# Substitutions in a minibinder against Rothia ThiS

The target was ThiS from Rothia, a small sulfur-carrier protein of thiamine biosynthesis.

Target sequence: MIITYNGEPLTTNAPTVFDLVMDQFGTENGVAVALNRSIVPRSTWLDVPLHEGDRVDALTAVQGG

Starting minibinder, 93 residues: MSRELRELFEEFEKLVKKYLPDDEEAQEIVLDSLRLTLKNDPGNLRRIATVMRLSELIAKHEFPEDAEEIRKEFRRLARKIKKKAKEVAERMR

Predicted structure:
Amino acid sequence: MIITYNGEPLTTNAPTVFDLVMDQFGTENGVAVALNRSIVPRSTWLDVPLHEGDRVDALTAVQGG
Amino acid sequence: MSRELRELFEEFEKLVKKYLPDDEEAQEIVLDSLRLTLKNDPGNLRRIATVMRLSELIAKHEFPEDAEEIRKEFRRLARKIKKKAKEVAERMR
Repeated sequence: MIITYNGEPLTTNAPTVFDLVMDQFGTENGVAVALNRSIVPRSTWLDVPLHEGDRVDALTAVQGG
Repeated sequence: MSRELRELFEEFEKLVKKYLPDDEEAQEIVLDSLRLTLKNDPGNLRRIATVMRLSELIAKHEFPEDAEEIRKEFRRLARKIKKKAKEVAERMR
């Protein structure tokens, strides 16, 4: 599926927000996520599915260059 | 980091402390992300925009009755930061 990730198109097979976070950062710690302009609490990530065309903003303080 | 970007970052820090007062993890995420981006990669306007959007959304989640004011303050500051960061990045090239 193709989503908007931090303002850019991203092709991903991640079924949930949790899977996307692990794909992008390798950790759930120190990560903030919004889906379709709503904050997604960490405790719910495994239960929040991703769909074609979703908007995700995700951030950690430490980003690989 | 240029003096003007540092001053704008200090304005951002004040807003974050004001609107995310009890969420230390969220504060660290948005403050450190913006600080490192402005220091090391100020031309990354998309990452700057992501930090500003997430900060606004977190603040509105914490203070929904102040959503209009929060939007105005964060978006005004985001425009200033992006404009100055773009200027700084052009001088670094």

The site on ThiS combined strand residues, including A32, A34 and L59, with loops carrying N6, I39 and T60 to V62. Charged side chains came from target E8, R37 and D57. The binder met this surface with helices 2 and 3.

All structures and binding outcomes here were predicted by computation, and none was measured. Each mutant was compared with the reference, meaning the best design up to that point. Substitutions always refer to the binder.

## L54M and L57M

The L54M, L57M mutant underperformed the starting design in silico. Both helix 3 methionines kept the leucines' contacts, with M54 adding target A32 and V33, and M57 adding target A34 and D57. Binder R46 gained a hydrogen bond to the target G7 backbone, while binder D32 left target A61. The cost of ordering flexible side chains may have outweighed their wider reach.

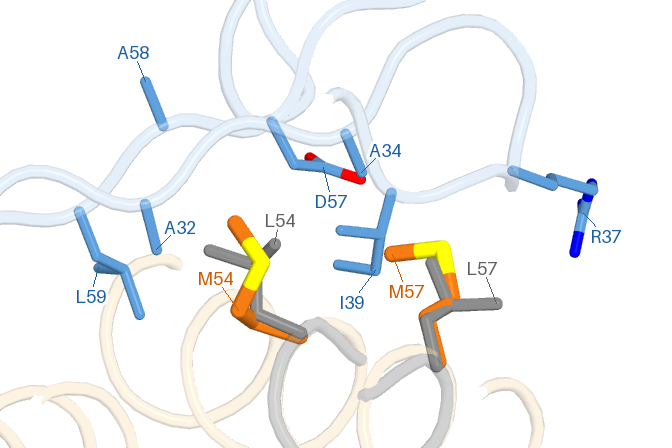
L54M and L57M, with old side chains in gray, new ones in orange, and target residues including A34, I39 and L59 in blue. Here and below, any dashes link polar atoms that lie close in one sampled model; the discussion ignores those that don't recur across predictions.

## L54P

Computed binding went down sharply with L54P. The leucine had rested against target A34, D57, A58 and L59, and the mutant could not be placed reliably on ThiS. Proline lacks the backbone amide hydrogen that a helix uses, so it probably distorted helix 3 as well as removing a hydrophobic contact.

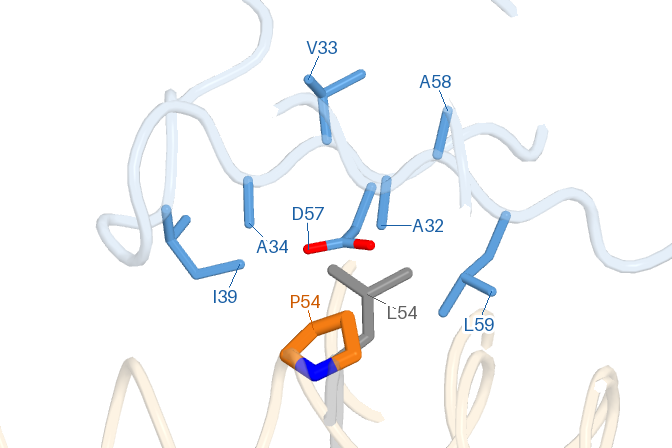
L54P shown with target A34, D57, A58 and L59.

## I58L

I58L outperformed the starting design in silico and became the reference. Either isomer touched target I39 from helix 3. With leucine, binder H61 also reached I39 and binder E25 met target G30, although binder D32 lost target A61. Moving the branch away from the backbone suits a helix and may have let this one settle better.

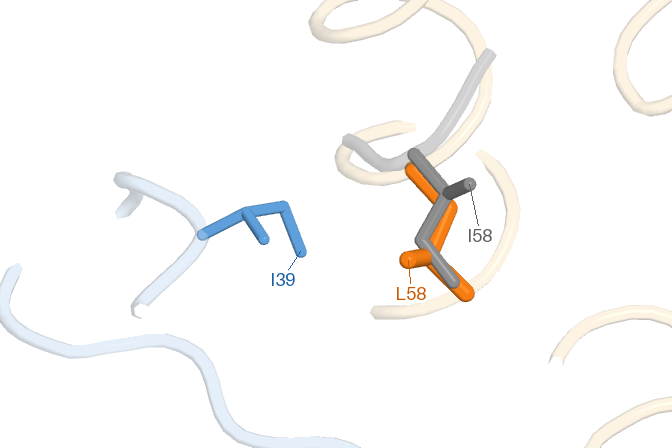
I58L beside target I39.

## L36K and R46E

Together, L36K and R46E left computed binding about level and were not kept. On helix 2, L36 had leaned on target Q63, which lysine only grazed. On helix 3, glutamate gave up the arginine's salt bridge to target E8. That even a charge reversal was tolerated suggested this bridge contributed little.

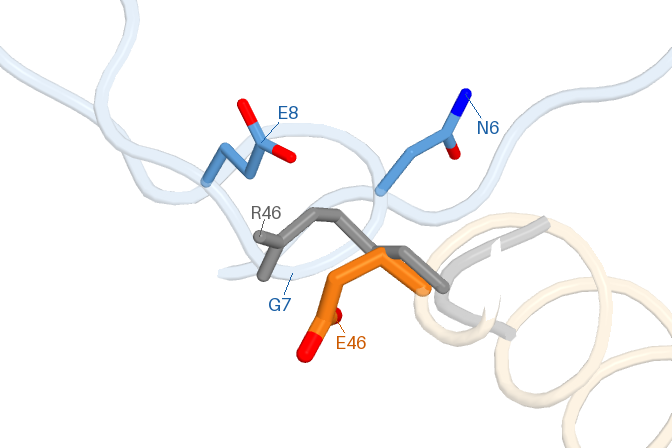
R46E near target N6, G7 and E8.

## T50L and H61F

The mutant carrying T50L and H61F roughly matched the reference in silico, so the reference stood. On helix 3, L50 touched the same target residues as threonine: N6, D57 and L59. F61 kept target I39 and added P41, while binder R53 lost its packing against target D57. The extra hydrophobic surface brought no evident net benefit.

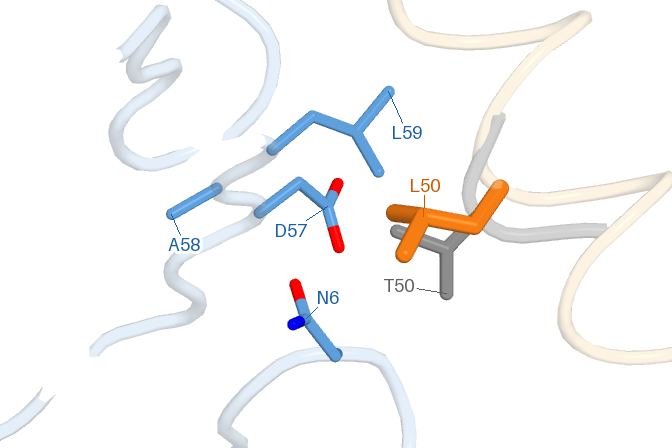
T50L among target N6, D57, A58 and L59.

## S33I and L58Y

S33I with L58Y underperformed by a wide margin in silico. On helix 2, isoleucine traded serine's hydrogen bond to the target T60 backbone for packing against target L59, T60 and A61. Y58 kept target I39 and reached A32. Binder R47 picked up a bond to target T60, but binder E25 and I29 lost target G30 and A32, respectively. Added bulk at either position may have shifted helix 2.

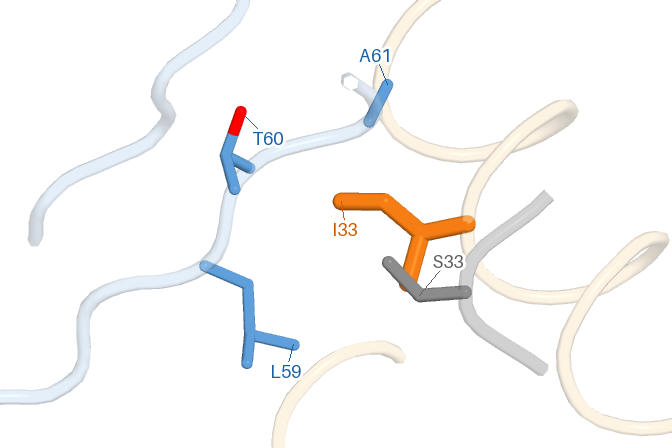
S33I next to target L59, T60 and A61.

## L54F

L54F sent computed binding far down. In the reference, leucine sat against target A32, A34 and L59. Phenylalanine also reached target V33, I39 and D57, but binder T50 came away from target N6 and L59, and binder R46 lost packing against target E8. The ring was probably too large, propping the neighbouring turns of helix 3 off the surface.

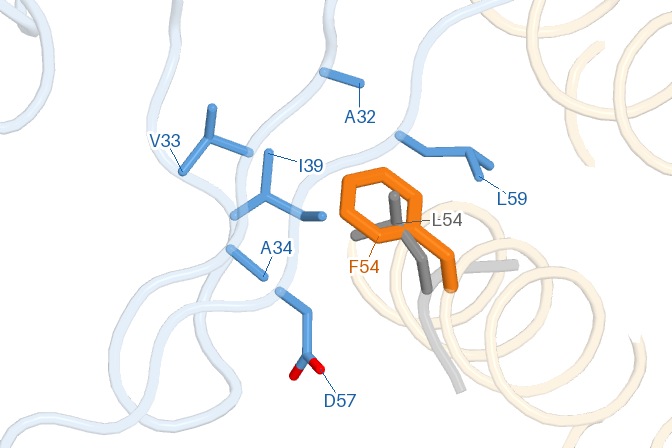
L54F with target A32, V33, A34, I39, D57 and L59.

## R47F

With R47F, computed binding went down. This helix 3 arginine had only brushed target L59 and T60, whereas phenylalanine packed against L59. The contacts did not explain the decline.

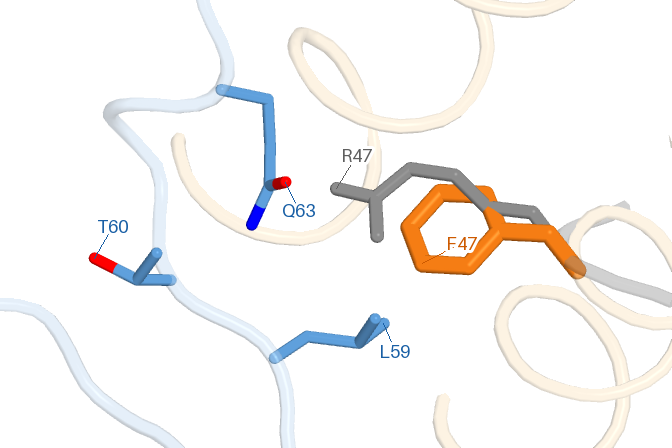
R47F near target L59, T60 and Q63.

## E28D and L58R

The E28D, L58R mutant underperformed heavily in silico. Shortening the helix 2 glutamate removed its contact with target A61. R58 still touched target I39, but binder H61 no longer did, and binder E25 left target G30, undoing both contacts gained with I58L. A charge beside the nonpolar I39 was a plausible cause, though the substitutions were not tested separately.

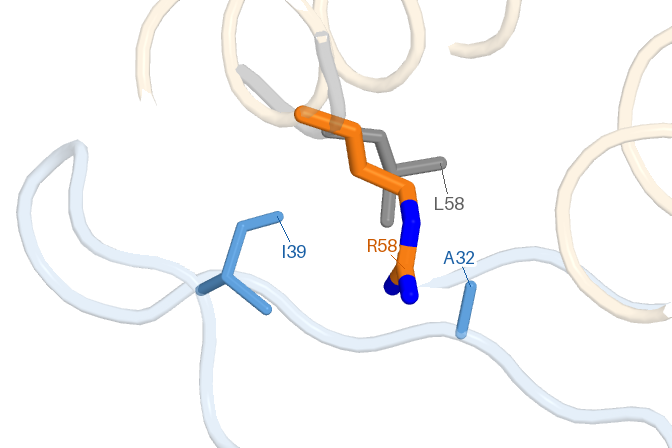
L58R beside target A32 and I39.

## V51I and L57M

Computed binding held about steady with V51I and L57M, and neither was carried forward. Like valine, I51 contacted target L59 from helix 3. M57 again added target A34 and D57 to R37 and I39. Its tolerance here hinted that L54M had been the costlier half of the earlier methionine pair, although the backgrounds differed.

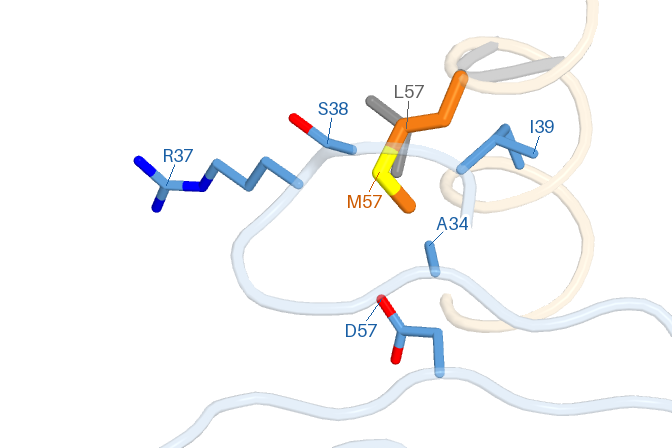
L57M among target A34, R37, I39 and D57.

## R46I and H61Q

R46I plus H61Q performed on a par with the reference in silico and was set aside. I46 touched target E8 without a salt bridge, and Q61 preserved the contact with target I39. Binder R47 gained target L59 and a backbone hydrogen bond to T60, while some packing was lost elsewhere. Positive charge at binder position 46 again appeared dispensable.

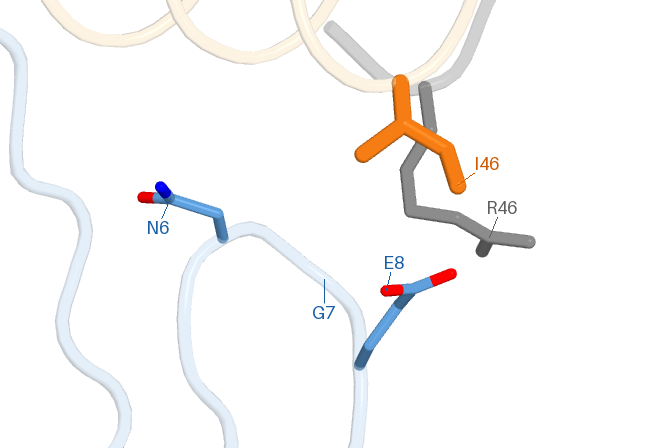
R46I alongside target N6, G7 and E8.

## L36H and L57A

Computed binding went up with L36H and L57A, which joined I58L in the reference. Histidine moved the contact at position 36 from target Q63 to V62. Alanine kept target I39 and let go of R37. Meanwhile, binder R46 gained target N6 and binder L54 gained target V33. A smaller side chain may have allowed helix 3 to sit closer, but this mutant alone could not divide the credit.

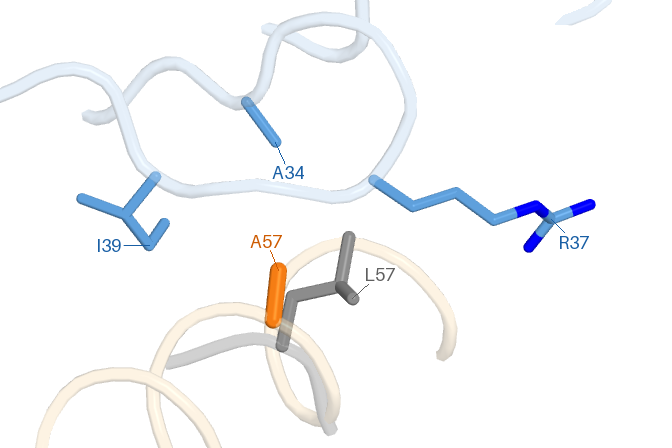
L57A with target A34, R37 and I39.

## H36G

H36G made little difference to computed binding, and histidine stayed. Glycine lost target V62, and binder S33 lost its hydrogen bond to the target T60 backbone. The histidine contact therefore seemed unnecessary, suggesting that the preceding gain had come from L57A or from removing binder L36.

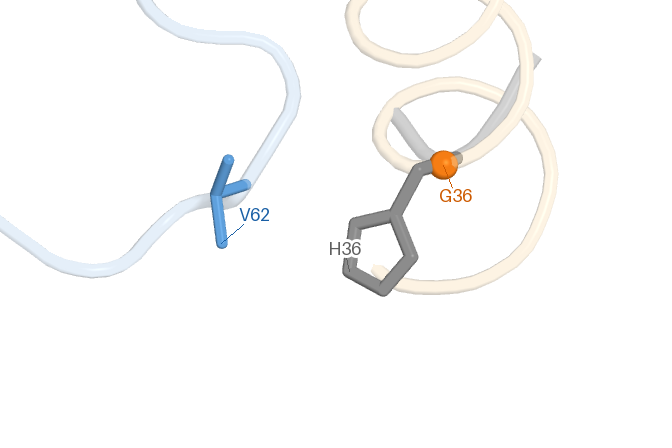
H36G beside target V62.

## S33F and T50L

Combining S33F with T50L drove computed binding steeply down. F33 touched target L59 in place of the hydrogen bond to T60. L50 kept its packing but lost the bond that threonine made to the target N6 backbone in this reference. Binder R46 left target N6 and G7, and binder R53 ended up near the like charge of target R55. Since T50L had been tolerated in another pairing, the bulky ring was the likelier cause.

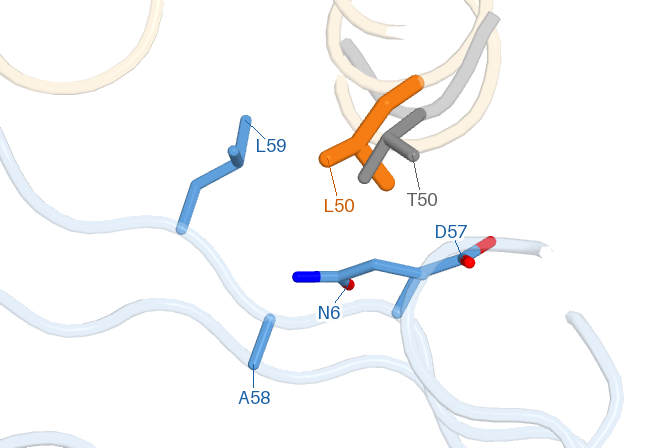
T50L shown with target N6, D57, A58 and L59.

## S33T

The S33T mutant was about even with the reference in silico and was not adopted. Threonine packed against target L59 and did not retain the hydrogen bond to target T60. Losing that bond was thus tolerable with a small polar residue, which pointed toward size or nonpolar character as a possible problem with isoleucine and phenylalanine.

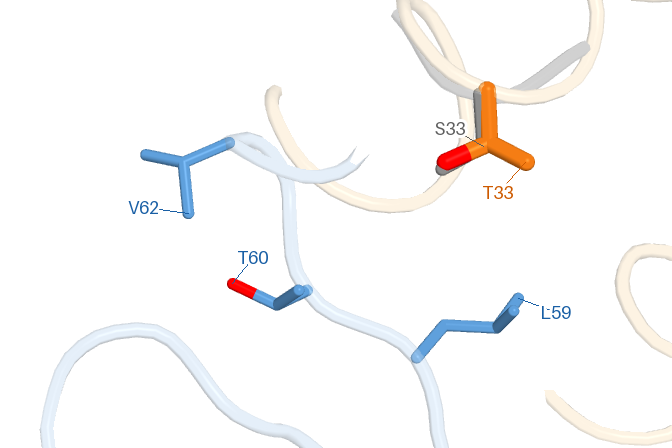
S33T near target L59, T60 and V62.

## T50K

T50K strongly underperformed in silico. Threonine had packed against target N6, D57 and L59 and bonded to the N6 backbone. Lysine retained only the N6 packing and bonded to the target A58 backbone instead. Binder H36 and R46 also lost contacts. A long, charged side chain probably suited the spot beside target L59 poorly, whereas threonine and leucine could both cover it.

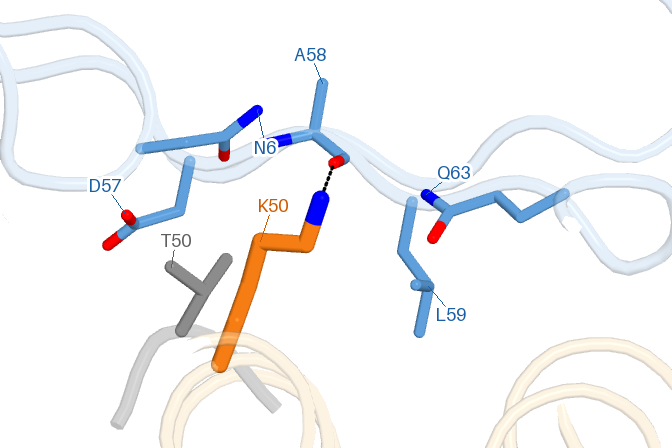
T50K among target N6, D57, A58 and L59.

## D32S and S33N

D32S with S33N outperformed the reference in silico, and both were kept. The aspartate had made only glancing contact with target V62, while serine packed against it and hydrogen-bonded to its backbone. N33 preserved the bond to the target T60 backbone and added packing against L59 and V62. Binder E25 lost a bond to target G30, and binder L54 lost target V33. Compact, neutral polar groups seemed well matched to the loop's backbone, though neither substitution was isolated.

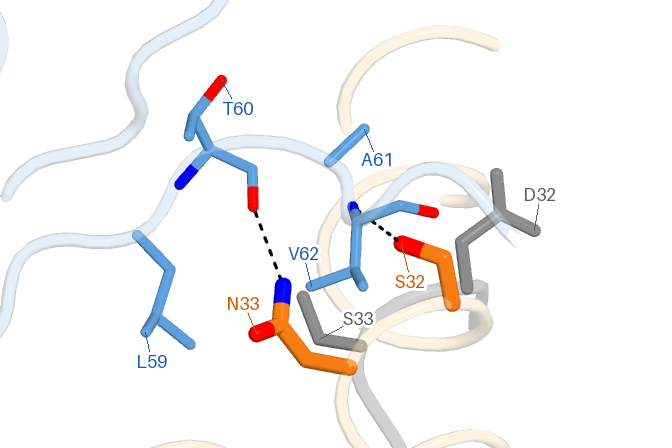
D32S and S33N alongside target L59, T60, A61 and V62.

## The design with D32S, S33N, L36H, L57A and I58L

The best design carried these five substitutions. It far outperformed the start in silico, and its interface was predicted with confidence.

Final sequence: MSRELRELFEEFEKLVKKYLPDDEEAQEIVLSNLRHTLKNDPGNLRRIATVMRLSEALAKHEFPEDAEEIRKEFRRLARKIKKKAKEVAERMR

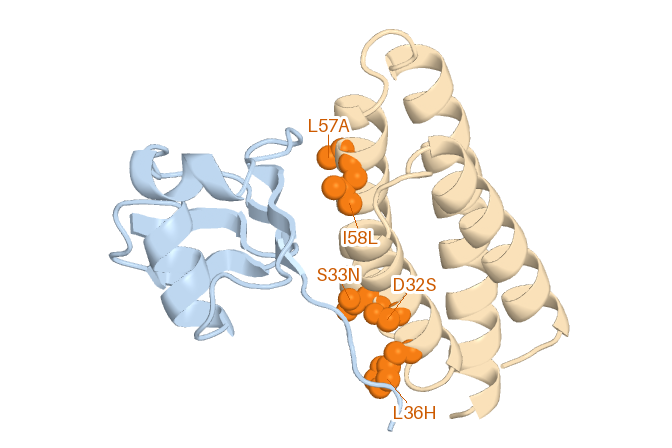
The final complex, with ThiS in pale blue, the binder in pale orange, and side chains that differ from the start as orange spheres.

## What the predictions favored against ThiS

The predictions favored a closely fitted hydrophobic face on binder helix 3. At its centre, L54 lay against target A32, A34 and L59, and leucine fared best of the residues tried there. Binder positions 50 and 51 covered target L59 with uncharged side chains of modest size, with T50 also bonding to the target N6 backbone. Around target I39, the preferred binder combination was a small A57 and a leucine at 58, while position 61 was permissive. Binder R53 formed a salt bridge with target D57, though it was never varied.

On helix 2, the predictions favored compact, neutral hydrogen-bonding residues, with binder S32 and N33 engaging the backbone of target V62 and T60. Binder I29, also never varied, supplied hydrophobic packing nearby. The binder's H36 side chain and R46 salt bridge appeared optional.

The clearest things to avoid in the binder were proline or phenylalanine at 54, lysine at 50 and phenylalanine at 47. Paired substitutions also argued, less directly, against methionine at 54, bulky nonpolar residues at 33, and tyrosine or arginine at 58. Touching more of the target was no guarantee of better computed binding, particularly when neighbouring residues lost their own contacts.